The surface that this binder covered on S-adenosylmethionine decarboxylase proenzyme, from the TACK group of archaea, consisted mainly of an exposed β-strand and the helix beside it. The binder, a miniprotein of 66 residues, laid its sixth strand along that target strand and paired with it through backbone hydrogen bonds. All structures and effects on binding described here were computed, and none was tested by experiment.

Target sequence: MVPNGLGRHLIVEVWGVDPALLDDEARLREVLIEAAKRAGGRVIGVLFHKFKPQGVTGVVAIAESHISVHTWPEYGYAAIDIFTCGSHVDPWKAFEHSVDALKPKSVSVFEVKRGILPEGEKV

Starting binder sequence: GRLFEVDEDENIITFYDADGETILQLFNIEEPSEEGDYKRYEAIPLDENGEPDENANIRVMFYERQ

Here is the predicted structure of the unmutated complex.
């Protein structure tokens, strides 16, 4: 059986997160790199930026795509994207680690299949 | 925040816009479960007739910490 699509994209909303964690660039960097590894991804690059007065944007590029975060400590909120390609990478492992590390009060996650092939077949 | 509300009696999750009042989407709850400190709701979007949209290429999960 061939996969129904080329990639899996988890669009994640986390609410009720400790603002100090959401403003901690170094900690978020460690969390996302570990999330990428747990998904089975190979990290190829990392870019994080801390904003004034607060907030972090970060991207972990993996051979199979990326994991990104944008935080709003003032709302206890972060937007996380986990996009993976290939059957050897499981984005839900990255999701689980991120939730375990951030300990949000609530989460919503939309899983979208991307790259839907016309017949859904691949050799 | 209050971006979604769970109604277990009606098996509905309501997802709101940023204003907290405008309904963006309704979801049917399939099977609640527990994962660690969280109650987990797997959900399917409702179509325009209020029926589960079995053809959606989107899967949705909601988690609330207990």
């Amino acid at each position: 059986m061939v996969p129904n699509g080329l990639g899996r994209h988890l669009i994640v909303e986390v609410w009720g997160v400790d603002p100090a964690l959401l403003d901690d660039e170094a900690r978020l960097r460690e969390v996302l790199i570990e999330a990428a590894k747990r998904a089975g991804g190979r990290v190829i690059g990392v870019l994080f930026h801390k904003f004034k007065p607060q907030g972090v944007t970060g991207v972990v590029a993996i051979a199979e795509s990326h994991i990104s975060v944008h935080t709003w400590p003032e709302y206890g909120y972060a937007a996380i994207d986990i996009f993976t390609c290939g059957s050897h990478v499981d984005p839900w492992k990255a999701f689980e680690h991120s939730v375990d590390a951030l300990k949000p009060k609530s989460v919503s996650v939309f899983e979208v299949k991307r790259g839907i092939l016309p017949e859904g077949e691949k050799v | 925040g209050r971006l979604f509300e769970v109604d277990e009696d009606e098996n509905i999750i309501t997802f709101y816009d940023a204003d907290g009042e405008t309904i963006l989407q309704l979801f049917n709850i399939e099977e609640p479960s527990e994962e660690g400190d969280y109650k987990r709701y797997e959900a399917i979007p409702l179509d325009e007739n209020g029926e589960p949209d079995e053809n959606a290429n989107i899967r949705v999960m909601f988690y609330e910490r207990q």

Each round edited the parent sequence, the best binder found up to that point, and was judged against it.

The first round made the edit R59E in the pairing strand, where the binder's Arg59 formed both a backbone hydrogen bond and a salt bridge with the target's Glu111. Predicted binding dropped. The variant could not be placed reliably on the target, probably because the edit had replaced an attraction with two facing negative charges.

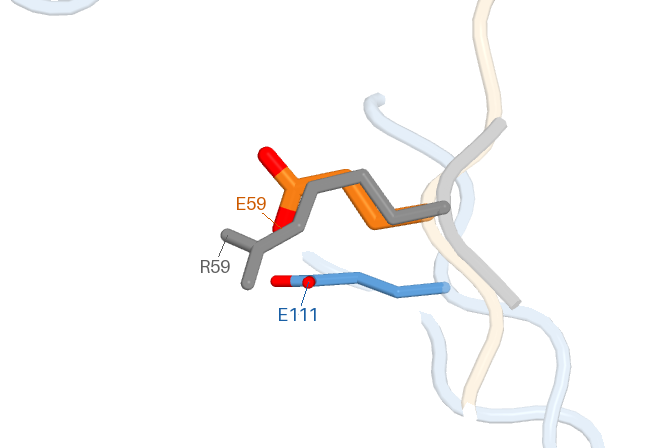
R59E is shown near Glu111, with the variant laid onto the parent's pose, the old side chain in gray, the new one in orange and the target residue in blue. The close-ups each come from a single predicted structure, whose polar contacts are dashed; the text counts only contacts that most of the models share.

Round two combined R59Y with Y63T. Arg59 paired with the target's Glu111, while Tyr63, on the same binder strand, lay against target Phe95 and Val107 and shared a backbone hydrogen bond with the latter. The variant behaved in the model as a severely compromised binder, with no dependable binding geometry. It had given up a positive charge and a large ring at that position 63 together, so their separate costs were unknown.

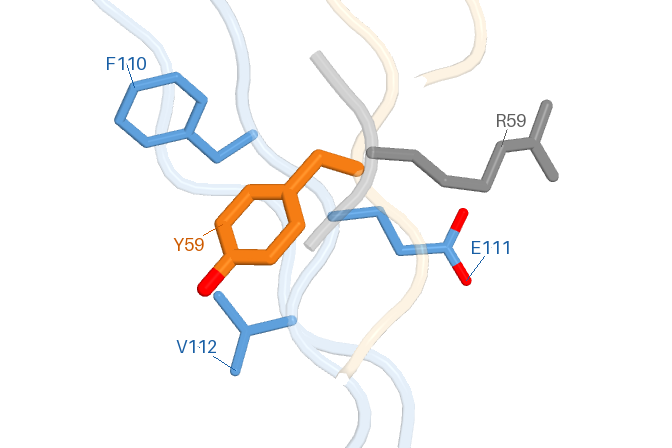
R59Y is shown with target Phe110, Glu111 and Val112.

Round three tried F27W in the binder's third strand, where Phe27 rested on the target's Phe110. Carrying this edit, the binder was predicted to bind much like the parent sequence, which was retained. Trp27 found no consistent partner, and the binder's Phe4 and Phe15 also lost contacts. New packing by the pairing strand against target Val109, Glu111 and Val112 may have compensated.

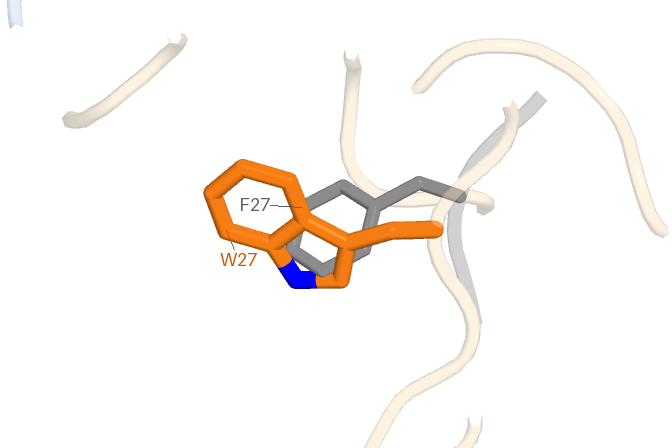
F27W is shown with the old binder laid onto the new pose and no target residue near enough to draw.

Round four joined Y38A and I58Q. Tyr38, in the binder's fifth strand, covered target Val99 and Pro104 and hydrogen-bonded to the proline's backbone, while Ile58 met target Phe110. For this pair, computed binding was lower, and the position of the binder became uncertain. Alanine lacks tyrosine's reach and hydroxyl, and glutamine is a polar substitute for a hydrophobic contact, so either edit could have been responsible.

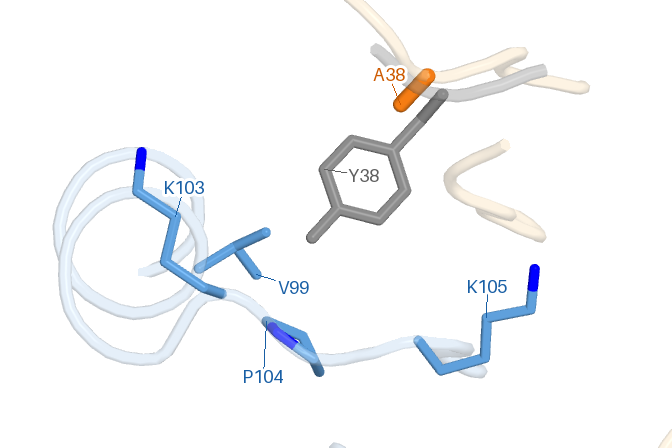
Y38A is shown with target Val99, Lys103, Pro104 and Lys105.

Round five introduced F15M and F62V. Phe15, in the binder's second strand, touched target Phe110, and Phe62, in the pairing strand, lay over target Ser108. According to the model, the pair likely enhanced binding, and both edits entered the parent sequence. Met15 kept the Phe110 contact, whereas Val62 only grazed target Val107 and Ser108. The binder's Phe4 shifted from target Ser106 toward Phe110, and its Ile58 reached target Val112. This round alone could not apportion the gain.

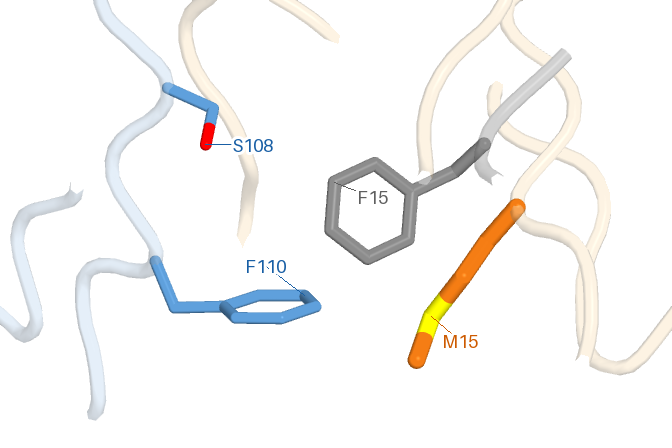
F15M is shown with target Ser108 and Phe110.

Round six tested E35K in the fourth strand, where the binder's Glu35 sat near a like charge, Glu96 of the target helix. In terms of predicted binding, the edit left the binder on par with the parent sequence, and it was not kept. Lys35 did pack against Glu96 and form a salt bridge. An exposed ion pair may have gained little over what water already offered both charges.

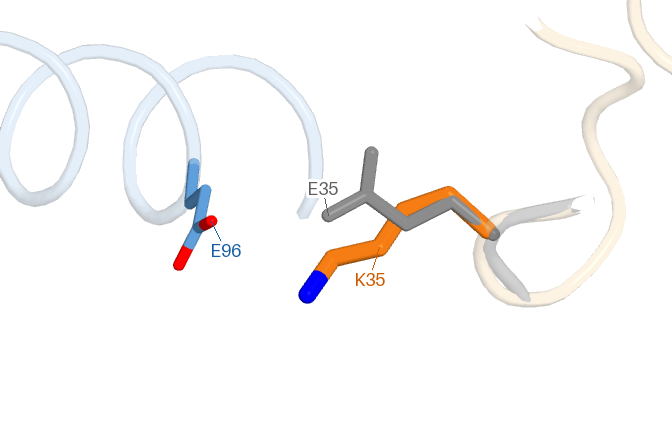
E35K is shown with target Glu96.

Round seven made M61R, at a pairing-strand residue that leaned on target Trp92 and shared a backbone hydrogen bond with target Val109. Modeled binding stayed level, and the parent sequence stood. Arg61 preserved both interactions, although the binder's Val60 lost touch with target Phe110. Arginine's long aliphatic stem could plausibly stand in for methionine against the tryptophan ring.

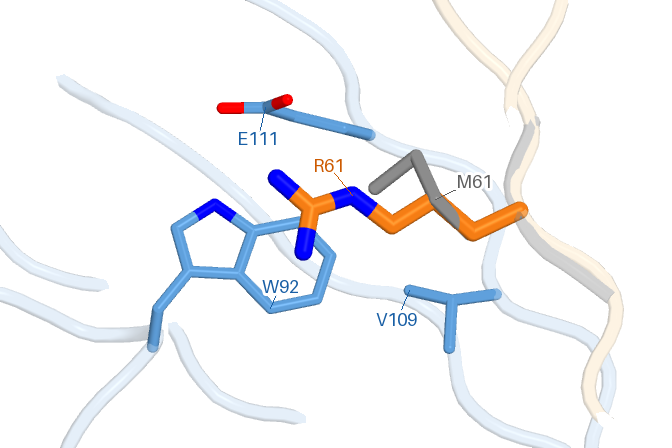
M61R is shown with target Trp92, Val109 and Glu111.

Round eight applied V62F, restoring phenylalanine where Val62 had only skimmed target Val107 and Ser108. The variant behaved as a greatly improved binder in the prediction and became the parent sequence. Phe62 again covered Ser108, the binder's Leu3 regained target Trp15, and its Phe4 settled on target Ser106 and Val107, while Phe4 and Phe27 left target Phe110. The broad ring probably filled space over the small serine that valine could not. Since this binder differed from the start only by F15M, the gain in round five could now be traced to the methionine, whose flexibility may have eased packing near Phe110.

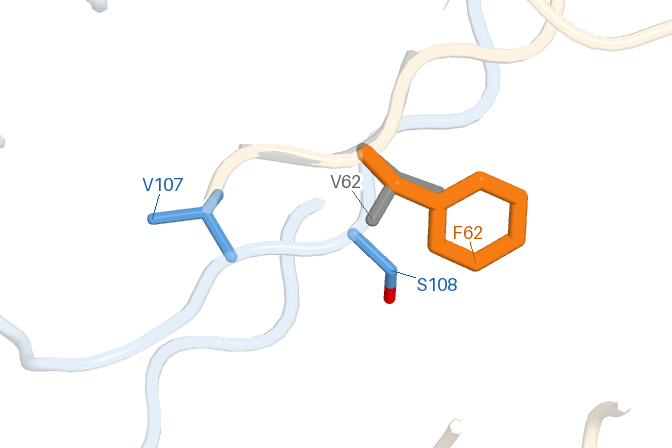
V62F is shown with target Val107 and Ser108.

Round nine examined F4L in the binder's first strand, where Phe4 lay across target Ser106 and Val107. With this edit, the binder was expected to bind far worse than the parent sequence. Leu4 met target Phe110 instead, and the binder's Leu3 came away from target Trp15. Several contacts appeared elsewhere, but the ring had apparently seated this end of the binder in a way leucine could not.

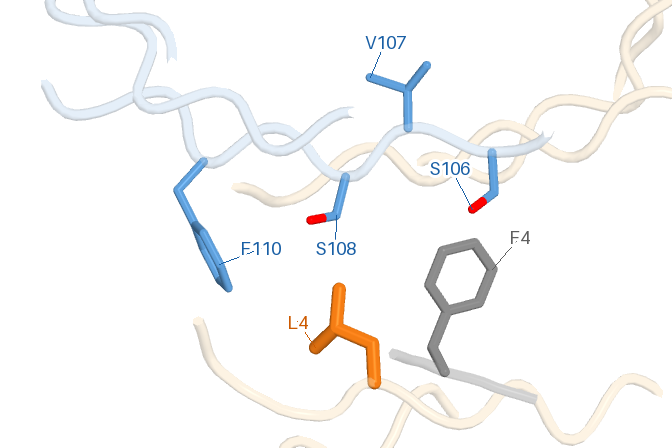
F4L is shown with target Ser106, Val107, Ser108 and Phe110.

Round ten made Y63I. In this parent sequence, Tyr63 touched target Phe95, Val107 and Val109 and kept its backbone bond to Val107. For Y63I, predicted binding was much lower. Ile63 retained the bond and the Phe95 and Val107 contacts but missed Val109, and the binder's Leu3 and Phe4 lost their former partners. A new salt bridge from binder Arg40 to target Glu96 did not make up the difference. Hydrophobicity alone seemed insufficient between the target's helix and strand.

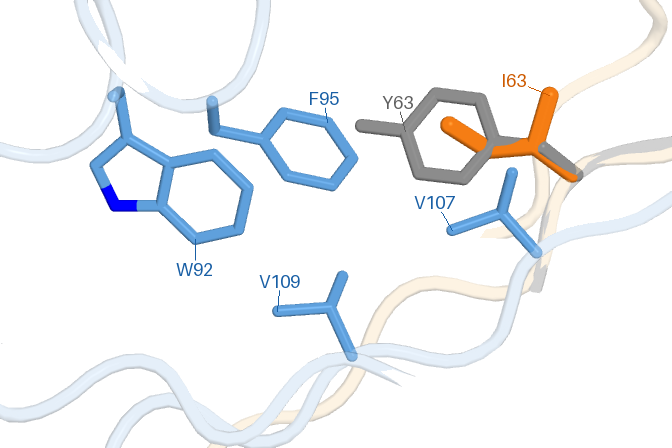
Y63I is shown with target Trp92, Phe95, Val107 and Val109.

Round eleven tried R65F at the end of the pairing strand. Arg65 hydrogen-bonded to the backbone of target Lys103 and both packed and paired with target Lys105. From what the model indicated, the edit likely diminished binding sharply, and no trustworthy complex emerged. Phenylalanine has no side-chain donor to offer a backbone carbonyl, which may have left this end unanchored.

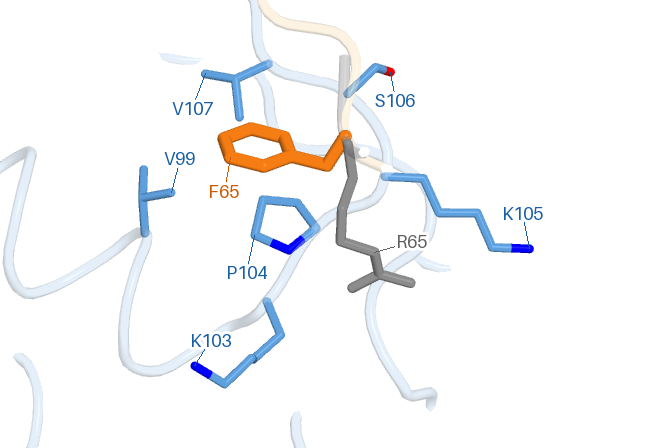
R65F is shown with target Val99 and the stretch from Lys103 to Val107.

Round twelve tested Y63S, replacing the ring that spanned target Phe95, Val107 and Val109. In terms of binding, the edit presumably made the binder far inferior to the parent sequence, as the model ranked it. Ser63 kept only the backbone bond to Val107. The binder's Met61 picked up Phe95 and Val109, while its Leu3 and Phe4 again lost their contacts. Together with the isoleucine result, this suggested that strand pairing needed the support of tyrosine's broad ring.

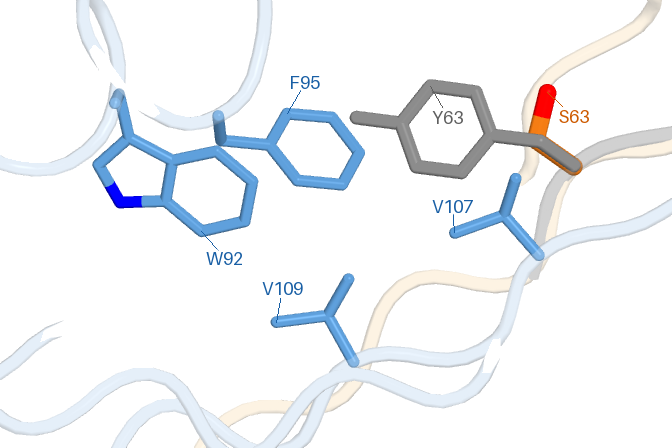
Y63S is shown with target Trp92, Phe95, Val107 and Val109.

Round thirteen introduced N57L in the loop leading into the pairing strand. Asn57 formed a backbone hydrogen bond with target Lys113 and touched target Ile116. Computed binding fell steeply. Leu57 merely brushed target Glu111, Lys113 and Ile116, although the binder's Phe27 and Ile58 gained contact with target Phe110. Leucine has the same backbone groups, so asparagine may have mattered by allowing a loop shape that presented them properly.

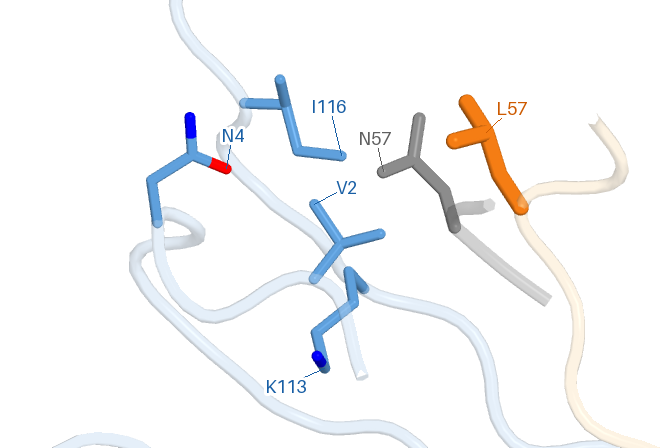
N57L is shown with target Val2, Asn4, Lys113 and Ile116.

Round fourteen paired M15I with E64D. Met15 by now made only slight contact with target Phe110, as did Glu64, in the pairing strand, with target Lys105 and Ser106. The variant was modeled as a badly compromised binder. Ile15 had no lasting target contact, Asp64 gained a salt bridge to Lys105, and the binder's Phe4 lost target Val107. These contacts did not explain so large a loss, and neither edit was tested alone.

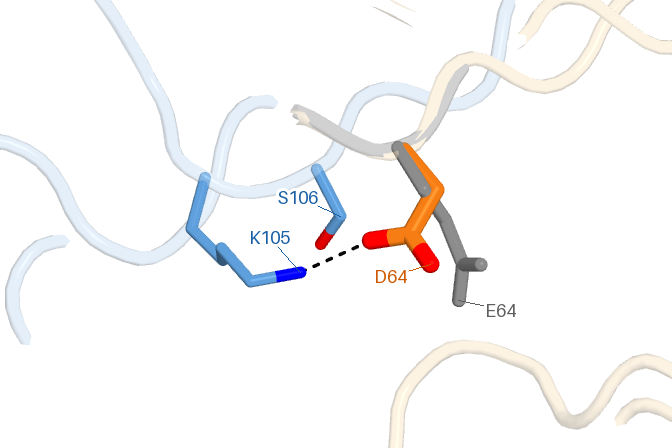
E64D is shown with target Lys105 and Ser106.

Round fifteen made L3P in the binder's N-terminal loop, where Leu3 rested against the target's Trp15. Carrying proline, the binder was predicted to bind better than the parent sequence, and the edit was carried forward. Pro3 kept the Trp15 contact, while the binder's Phe4 gave up target Val107. No contact was added, but proline stacks well on aromatic rings and may also have stiffened the loop.

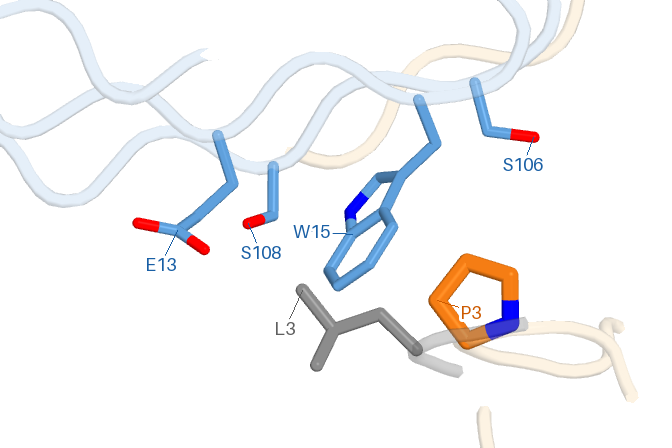
L3P is shown with target Glu13, Trp15, Ser106 and Ser108.

Round sixteen combined I58V and M61R. Ile58 lightly touched target Phe110, Glu111 and Val112, and Met61 still met target Trp92 and Val109. For the pair, expected binding was lower. Val58 packed against Phe110 and Arg61 kept methionine's interactions, but the bond from binder Asn57 to target Lys113 disappeared. The earlier neutrality of M61R cast suspicion on I58V, though that test had used a different parent sequence.

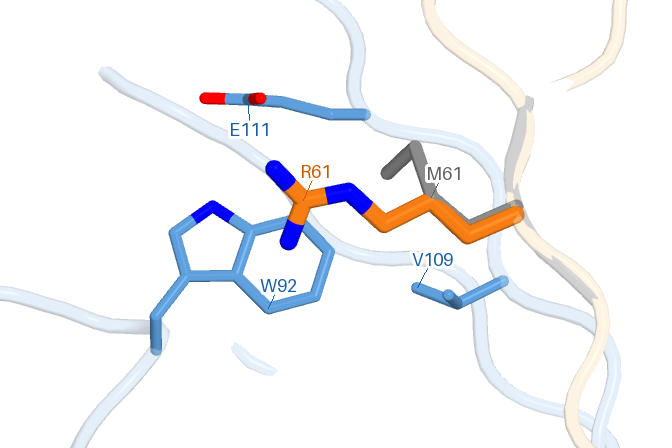
M61R is shown with target Trp92, Val109 and Glu111.

Round seventeen brought together Y38E and Y63W. Tyr38 engaged target Val99 and Pro104, and Tyr63 engaged target Phe95 and Val107. By the model's account, the edits likely diminished binding greatly, leaving no credible placement on the target. Glutamate put a charge at a nonpolar patch, and tryptophan may have been too bulky between helix and strand, but the two effects could not be separated.

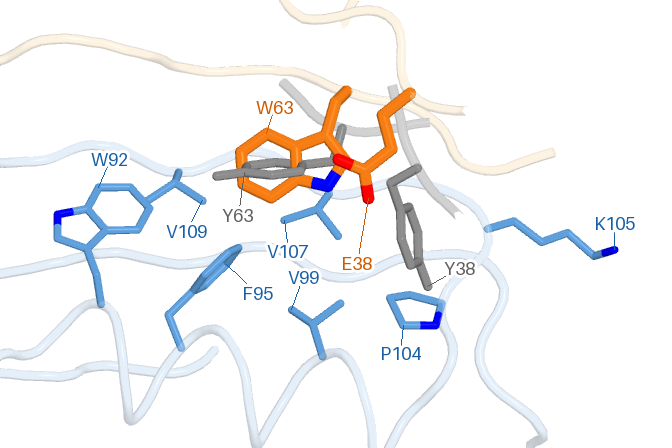
Y63W and Y38E are shown with target Trp92, Phe95, Val99, Pro104, Lys105, Val107 and Val109.

The best design overall carried L3P and F15M. It was predicted to bind far better than the starting binder, through a confidently modeled interface.

Final binder sequence: GRPFEVDEDENIITMYDADGETILQLFNIEEPSEEGDYKRYEAIPLDENGEPDENANIRVMFYERQ

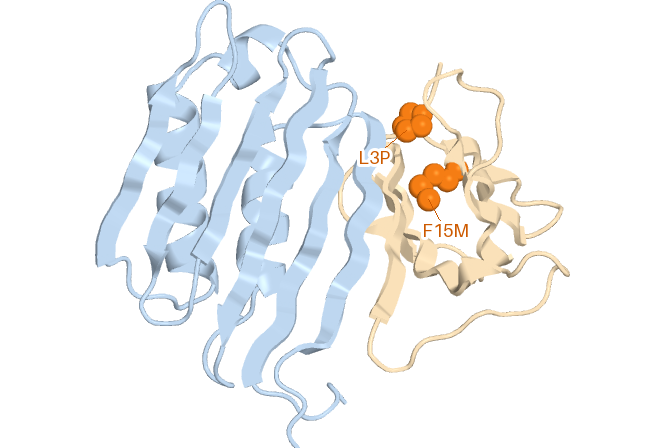
The whole final complex is shown with the target in pale blue, the binder in pale orange and the side chains that differ from the start as orange spheres.

The predictions favored a binder that paired along the target strand from Lys105 to Lys113 and held it at both ends, with Asn57 at target Lys113 and a hydrogen-bonding Arg65 at target Lys103. Between these, they favored a positive Arg59 opposite target Glu111, an aromatic Phe62 over target Ser108, and Tyr63 against target Phe95 and Val107. Position 61 accepted either long side chain tried against target Trp92. Beyond the pairing strand, the preferred residues were Pro3 on target Trp15, Phe4 on target Ser106 and a flexible Met15 near target Phe110. Tyr38 at target Val99 and Pro104 also appeared worth keeping, though it was never edited alone.

The models disfavored an acid at binder position 59, smaller side chains in place of the rings at 4, 62 and 63, and the hydrophobic replacements tried at 57 and 65. Added salt bridges brought no evident gain, so preserving the strand pairing and the rings around it appeared to matter more than adding charges.